# Changes to a minibinder against a rhodanese-like protein

The target is a rhodanese-like domain-containing protein from Gammaproteobacteria.

Target sequence: MIRLRTAVSTAFAMATALLLVQAASTAEAPQERLEAEDRWAKTLRIVRETFPDVPQLSTERLAEALEADADVVLLDARSKEEFETSHLQGAVRATSIRSAREALKEHGKKSMVVVYCSVGYRSSRLAQKLRATGVENVFNLEGSLFKWANEGRPVYRASEQVRTVHPFDEDWGDLLDRALWSNPP

Starting binder: NLREYAAAIKGMTSDEVVEFAKELIEKEGLSKKQALDLVFTLRFFHAMQGGNTKPLKRLAAEIKKQ

This is the structural model for those sequences.
Amino acid sequence: MIRLRTAVSTAFAMATALLLVQAASTAEAPQERLEAEDRWAKTLRIVRETFPDVPQLSTERLAEALEADADVVLLDARSKEEFETSHLQGAVRATSIRSAREALKEHGKKSMVVVYCSVGYRSSRLAQKLRATGVENVFNLEGSLFKWANEGRPVYRASEQVRTVHPFDEDWGDLLDRALWSNPP
Amino acid sequence: NLREYAAAIKGMTSDEVVEFAKELIEKEGLSKKQALDLVFTLRFFHAMQGGNTKPLKRLAAEIKKQ
């Protein structure tokens, strides 16, 4: 009787310790997820409030439009280095009104123009300028390339699908999953 | 509004943006959460203007420890 109670108590203590380790790990994961969600929520709010007249297109809606072979023109508002690292399939780099209009010359006025950058600031600024010149069917990709890539959606270097994205810098790279960084620190 | 923050810090050094943030936090009596939100917002605009955000990241870390 005493040996059986001692053995049961030992097994119970080990199971309790394992549960406490699991509980601690679970608590840390939800908090880390909430902090990341908070940074994204703040970033999306800043972009939306800075450019309130620019329509924001979700990554889900863009993915649906591309899957449906809709008439979409993708404009990448990033630097040459960022673009050459990886980009959306078929995207044309355009960082000014002039280069954006040049990219649009072969497209009708009904084409959906989607501008993106890393998180949506530079691209919303370009979209705002394009709208001011009379281009009406232009959207910012909300969350832009970082959100797209974080969701596991495809990115390309030329015709080759690749996994990594240029993180912009050490500060804003925190919005991009670390495993996706083209040049990890 | 957020455009006003971007305009207010335009051309500031990173140290000047940190002092601007500290003055606003004190003057307005901002809570810890409000102070962290302000520093994040200023960090965002300073970066978009080509500024070094490391001093603002340190300020955020100091506020978190309070």

All structures and binding outcomes here are computed predictions, not measurements.

## Phenylalanine 45 to leucine

Can leucine replace the binder's Phe45, which rests on the target's Ile46 and Tyr121?

Predicted affinity falls, so the starting design stays. Leu45 only grazes Tyr121, the binder shifts, and its Arg3 stops packing against target Thr50. The ring probably helps seat this version of the binder.

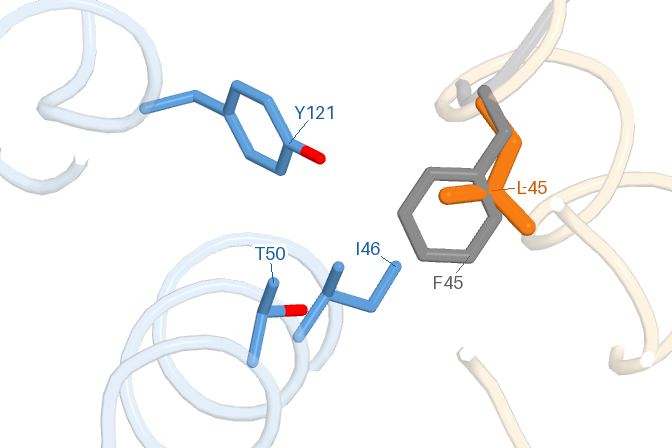
Phenylalanine 45 (gray) to leucine (orange), with target Ile46, Thr50 and Tyr121 (blue). Here and below, any dashes link polar atoms that lie close in one sampled model; the discussion ignores those that don't recur across predictions.

## Lysine 57 to glutamine

The binder's Lys57 only brushes target Asp171, so what does glutamine do there?

Computed binding is about the same, and lysine stays. Glutamine's contact is just as faint.

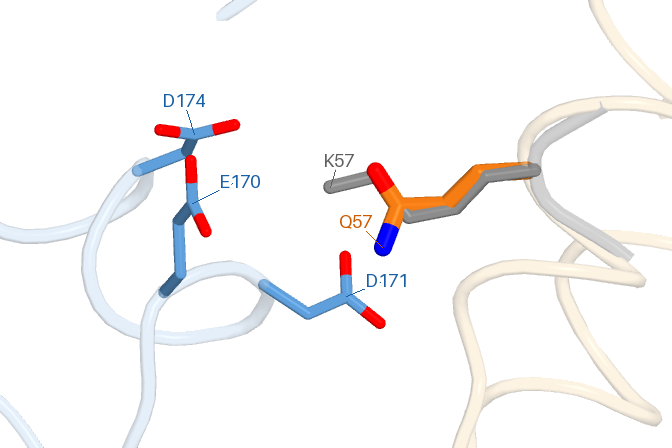
Lysine 57 to glutamine, near target Glu170, Asp171 and Asp174.

## Threonine 53 to asparagine

What if asparagine replaces binder Thr53, which hydrogen-bonds to target Asp171?

Predicted affinity holds level, and threonine stays. Asparagine bonds to the same partner, so either small polar residue seems to serve.

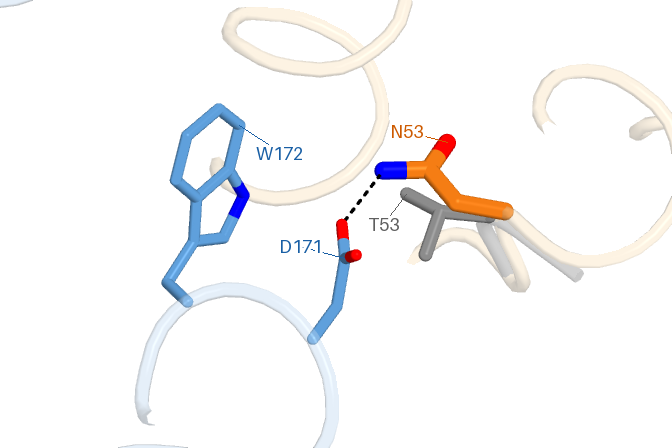
Threonine 53 to asparagine, with target Asp171 and Trp172.

## Aspartate 37 to serine, phenylalanine 40 to histidine, methionine 48 to glutamine

Binder Asp37 forms a salt bridge with target Lys42, Phe40 lies against the target's Arg39, Lys42, Ile46 and Trp172, and Met48 meets its Tyr121 and Phe168. Can polar replacements serve at all three?

The calculation strongly disfavors them, and they are dropped. No reliable bound structure emerges. Losing a charge pair and hydrophobic surface together may be why.

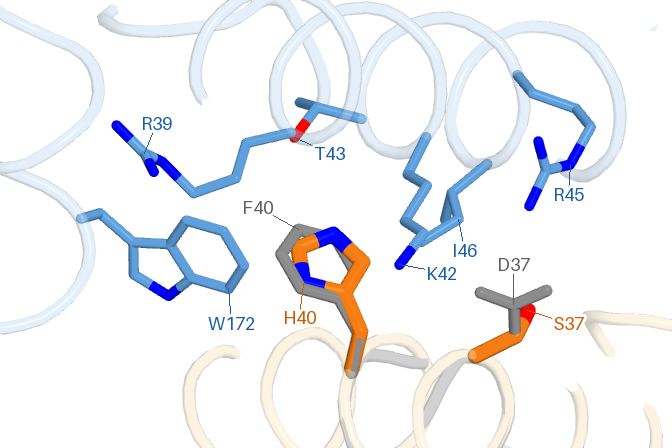
Phenylalanine 40 to histidine and aspartate 37 to serine, overlaid on the earlier pose near target Arg39, Lys42 and Ile46.

## Alanine 47 to histidine

How does histidine fare in place of binder Ala47, which touches target Trp172?

Computed binding goes up sharply, making this the best design so far. His47 contacts the target's Phe168, Asp169, Asp171 and Trp172 and hydrogen-bonds to Asp169. A polar ring likely suits this mixed aromatic and acidic patch, most of which alanine cannot reach.

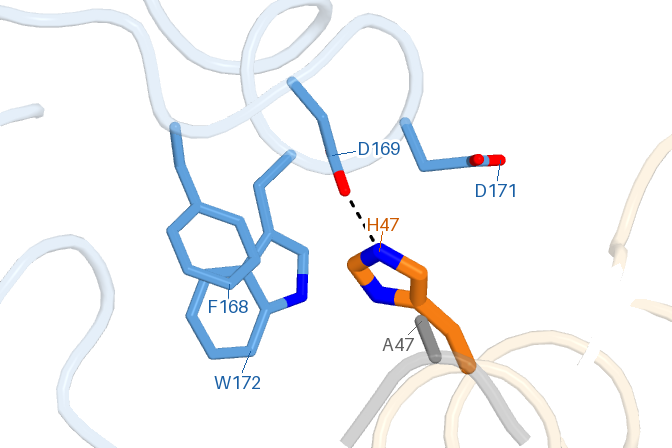
Alanine 47 to histidine, with target Phe168, Asp169, Asp171 and Trp172.

## Leucine 2 to alanine

Binder Leu2 leans on target Ile46 and Glu49. What comes of trimming it to alanine?

The change is predicted to improve binding and is carried forward. Ala2 retains only the Glu49 contact, so the contacts do not explain the gain.

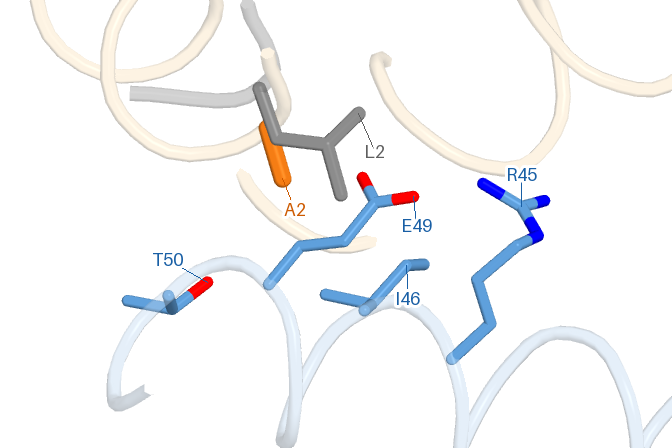
Leucine 2 to alanine, near target Ile46 and Glu49.

## Arginine 3 to glycine, phenylalanine 40 to leucine, lysine 57 to methionine

In the binder, Arg3 hydrogen-bonds to target Thr50's backbone, Phe40 covers target Arg39, Lys42 and Ile46, and Lys57 now pairs with target Asp171. What happens when all three change?

Predicted affinity falls steeply, and none is kept. The binder cannot be placed with confidence, perhaps because it gives up polar links and an aromatic ring at once.

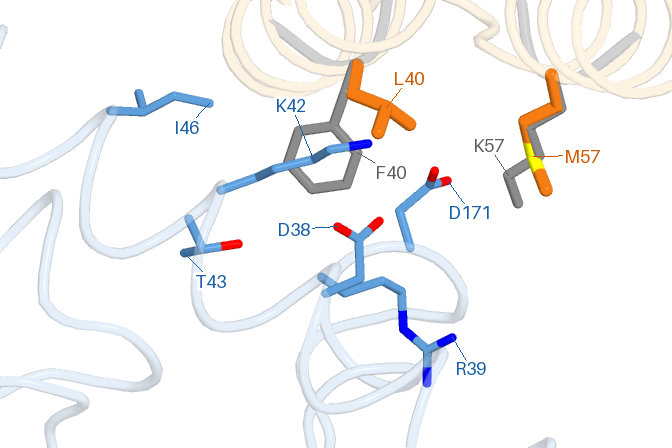
Phenylalanine 40 to leucine and lysine 57 to methionine, overlaid on the earlier pose near target Lys42, Ile46 and Asp171.

## Methionine 48 to alanine

Binder Met48 now touches target Tyr121 and Trp172. How does alanine compare?

Computed binding hardly moves, and methionine stays. Ala48 still meets Tyr121, while binder His47 gains a hydrogen bond to Trp172 that may offset the lost packing.

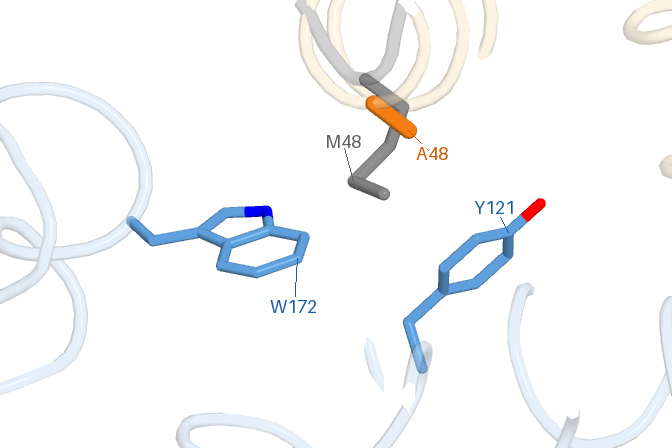
Methionine 48 to alanine, with target Tyr121 and Trp172.

## Aspartate 37 to proline, phenylalanine 40 to tyrosine, phenylalanine 44 to arginine

The binder's Asp37 and Phe40 engage the target helix around Lys42, and Phe44 sits against target Ile46, Tyr121 and Trp172. What follows from replacing them together?

This step is expected to hurt greatly and is set aside. No dependable pose is found. Proline may distort the binder's helix, and arginine brings charge to a hydrophobic patch, but the effects cannot be separated.

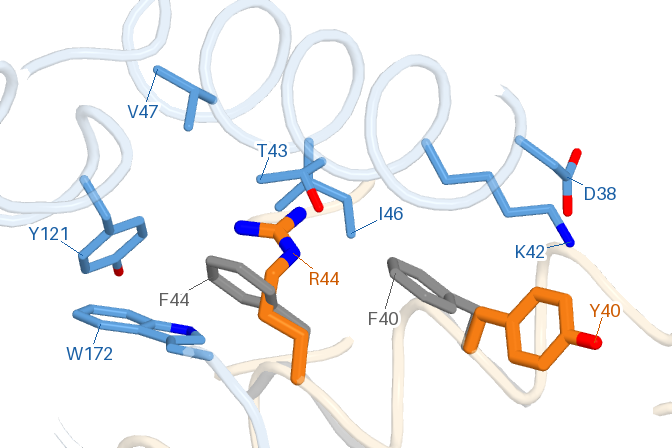
Phenylalanine 44 to arginine and phenylalanine 40 to tyrosine, overlaid on the earlier pose near target Ile46, Tyr121 and Trp172.

## Histidine 47 to asparagine

Can asparagine stand in for binder His47, which hydrogen-bonds to target Asp169 and touches neighboring Phe168, Asp171 and Trp172?

Predicted affinity is essentially unchanged, and histidine stays. Asn47 loses the aromatic contacts but still bonds to Asp169 and touches Asp171, suggesting that the polar contacts matter most.

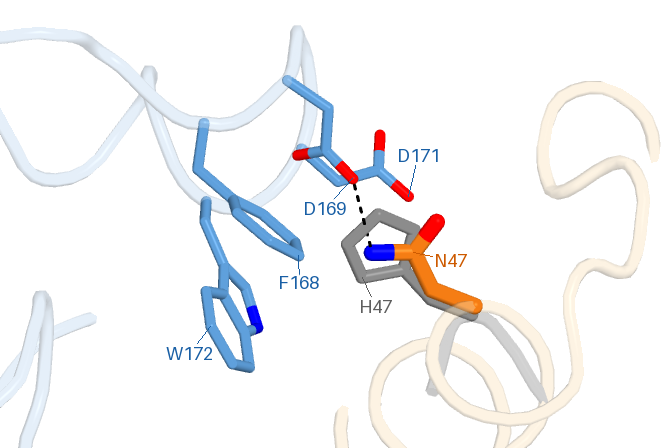
Histidine 47 to asparagine, with target Phe168, Asp169, Asp171 and Trp172.

## Alanine 2 to valine

What does valine do in place of binder Ala2, which touches target Glu49?

The calculation has no clear preference, so alanine remains. Val2 also reaches target Thr50, apparently to little effect.

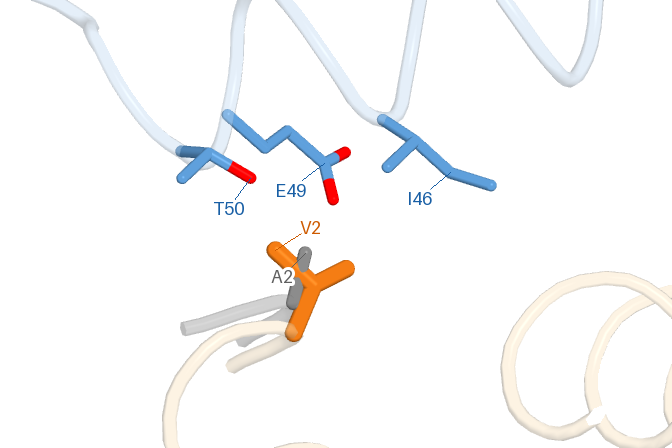
Alanine 2 to valine, near target Ile46, Glu49 and Thr50.

## Arginine 3 to glutamine, tyrosine 5 to leucine, histidine 47 to alanine

Binder Arg3 bonds to target Thr50's backbone, Tyr5 has no lasting target contact, and His47 occupies the patch around target Asp169. How does this combination fare?

Computed binding goes down sharply, and it is discarded. Gln3 preserves the backbone bond, Leu5 stays off the target, and binder Lys57 gains a salt bridge to target Asp174. Ala47 touches only target Trp172, the likeliest cause given the earlier gain from histidine alone.

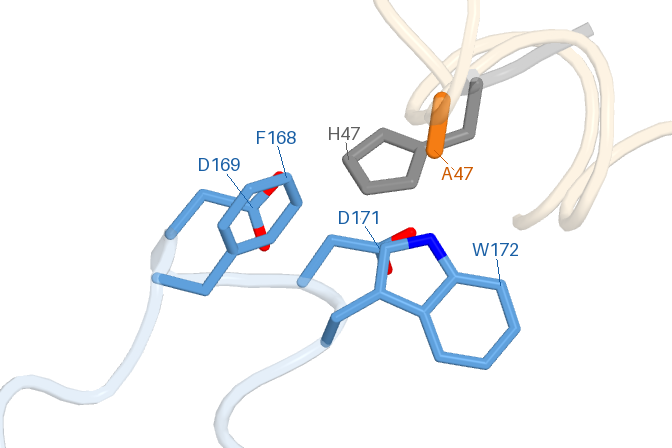
Histidine 47 to alanine, with target Phe168, Asp169, Asp171 and Trp172.

## Phenylalanine 44 to tyrosine

What if binder Phe44, nestled against target Ile46, Tyr121 and Trp172, gains a hydroxyl?

The change is predicted to impair binding severely, so phenylalanine stays. Tyr44 has the same neighbors, but the binder moves. This hydrophobic site probably has no room or partner for the hydroxyl.

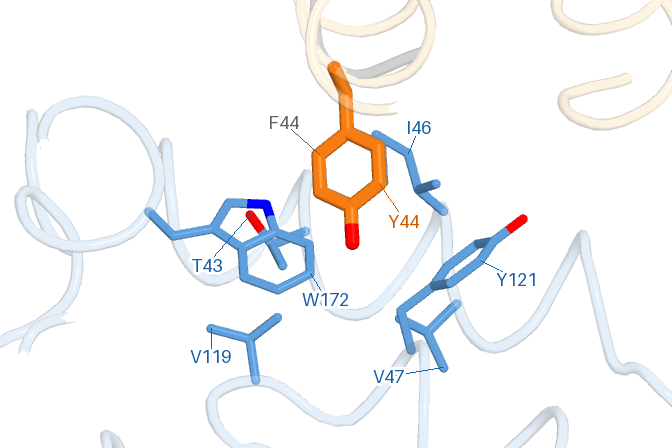
Phenylalanine 44 to tyrosine, with the old binder overlaid on the new pose near target Ile46, Tyr121 and Trp172.

## Alanine 2 to arginine

Binder Ala2 rests on the target's acidic Glu49. How does arginine do there?

Predicted affinity falls a long way, and alanine is retained. Arg2 forms a salt bridge with Glu49 and reaches target Ile46, but binder Thr41 loses its Ile46 contact. The long side chain may disturb packing more than an exposed charge pair can repay.

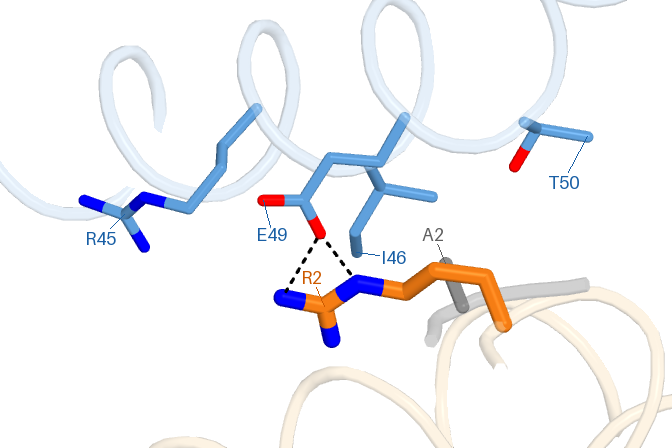
Alanine 2 to arginine, near target Ile46 and Glu49.

## Glutamate 28 to tyrosine, serine 31 to threonine, methionine 48 to valine

Of these binder residues, only Met48 steadily touches the target, at Tyr121 and Trp172. Does changing the three matter?

Computed binding stays about level, and none is adopted. Val48 keeps the Tyr121 contact while the other two remain off the interface, again suggesting that methionine's length is dispensable.

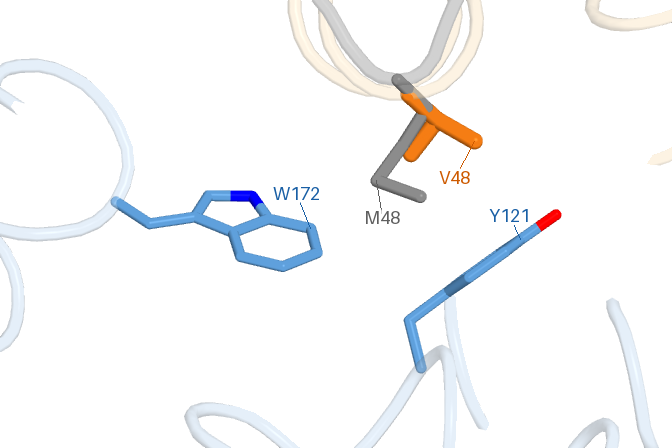
Methionine 48 to valine, with target Tyr121 and Trp172.

## Phenylalanine 40 to threonine

What does threonine do in place of binder Phe40, which spans target Arg39, Lys42 and Ile46?

It is heavily disfavored by the calculation and is dropped. Thr40 reaches only Lys42, and the binder shifts. Its Lys57 loses the salt bridge to target Asp171, while its Arg43 pairs with target Asp174 but nears the like-charged Arg39. The broad ring probably holds the binder in position.

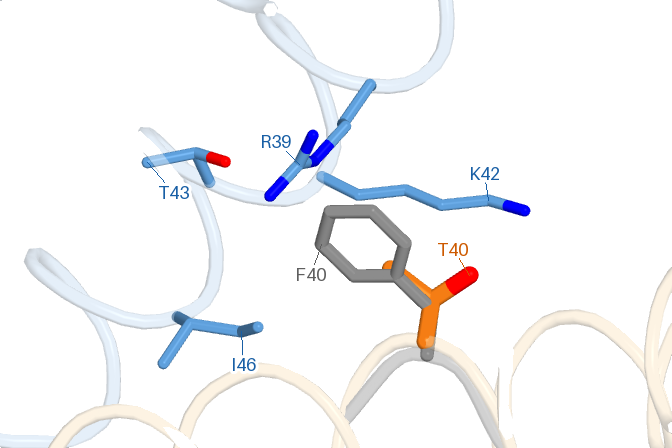
Phenylalanine 40 to threonine, with target Arg39, Lys42 and Ile46.

## Glutamate 26 to lysine, phenylalanine 45 to leucine, methionine 48 to alanine

Binder Glu26 has no stable target contact, Phe45 touches target Ile46 and Tyr121, and Met48 touches target Tyr121 and Trp172. What do these changes do together?

Predicted affinity rises, and all three are carried forward. Lys26 stays off the target, Leu45 meets Ile46, and Ala48 meets Tyr121. Binder Phe44 gains contacts with target Thr43 and Val119, and Ala2 with target Ile46. Two smaller neighbors may let Phe44 settle deeper. No single change earns the credit: Leu45 alone was disfavored in the starting design, and Ala48 alone was neutral.

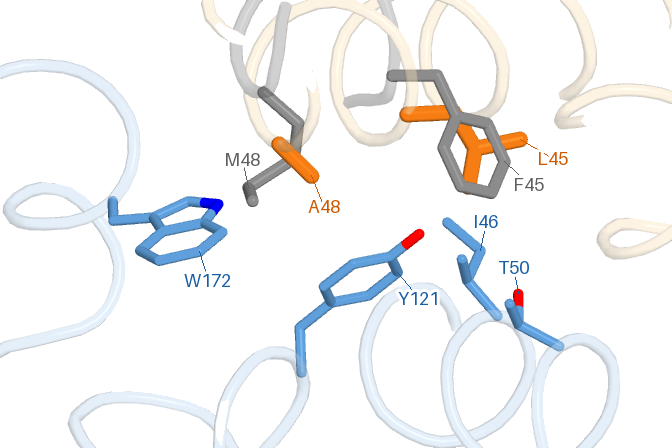
Phenylalanine 45 to leucine and methionine 48 to alanine, with target Ile46, Tyr121 and Trp172.

## Asparagine 1 to methionine, arginine 43 to methionine, alanine 48 to tyrosine

Binder Asn1 grazes target Glu49, Arg43 forms a salt bridge with target Asp171, and Ala48 touches target Tyr121. How do their replacements compare?

Computed binding goes down, and they are not kept. Met1 makes a backbone hydrogen bond to Glu49, Tyr48 adds target Arg122 and Phe168, and binder Phe40 regains target Trp172. However, Met43 only skims Trp172, binder His47 loses its bond to Trp172, and both His47 and binder Thr53 lose packing on Asp171. A looser hold around Asp171 likely outweighs the gains.

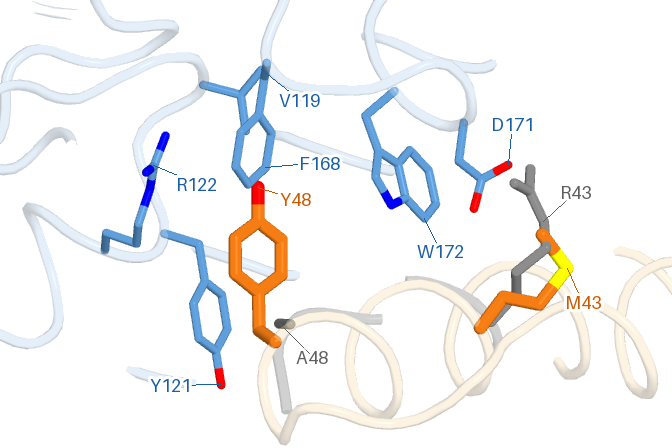
Alanine 48 to tyrosine and arginine 43 to methionine, with target Tyr121, Phe168, Asp171 and Trp172.

## Which design comes out best?

The best design combines leucine 2 to alanine, glutamate 26 to lysine, phenylalanine 45 to leucine, alanine 47 to histidine and methionine 48 to alanine. Its predicted binding is far better than the start's, and its interface is modelled with confidence.

Final binder: NAREYAAAIKGMTSDEVVEFAKELIKKEGLSKKQALDLVFTLRFLHHAQGGNTKPLKRLAAEIKKQ

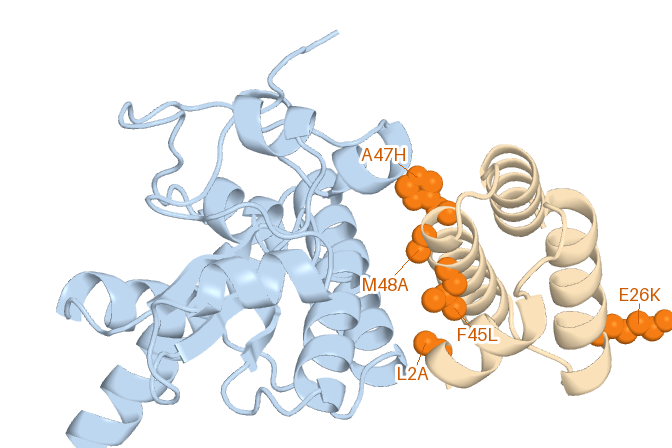
The final complex, with the target pale blue, the binder pale orange and side chains that differ from the start as orange spheres.

## What does this target want from a binder?

The predictions favor a hydrophobic center on the binder's third helix, with Phe40 across target Arg39, Lys42 and Ile46, and Phe44 against target Thr43, Ile46, Val119, Tyr121 and Trp172. Position 47 does best with a hydrogen-bonding partner for target Asp169, either histidine or asparagine.

Around that center, the favored design pairs Asp37 with target Lys42 and surrounds target Asp171 with Arg43, Thr53 and Lys57, though the separate worth of these links is unsettled. Small side chains suit position 2 and suffice at 48, while leucine at 45 is favored only in combination with other changes.

The calculations argue against threonine at 40, tyrosine at 44, alanine at 47 and long side chains at 2, even one that adds a salt bridge.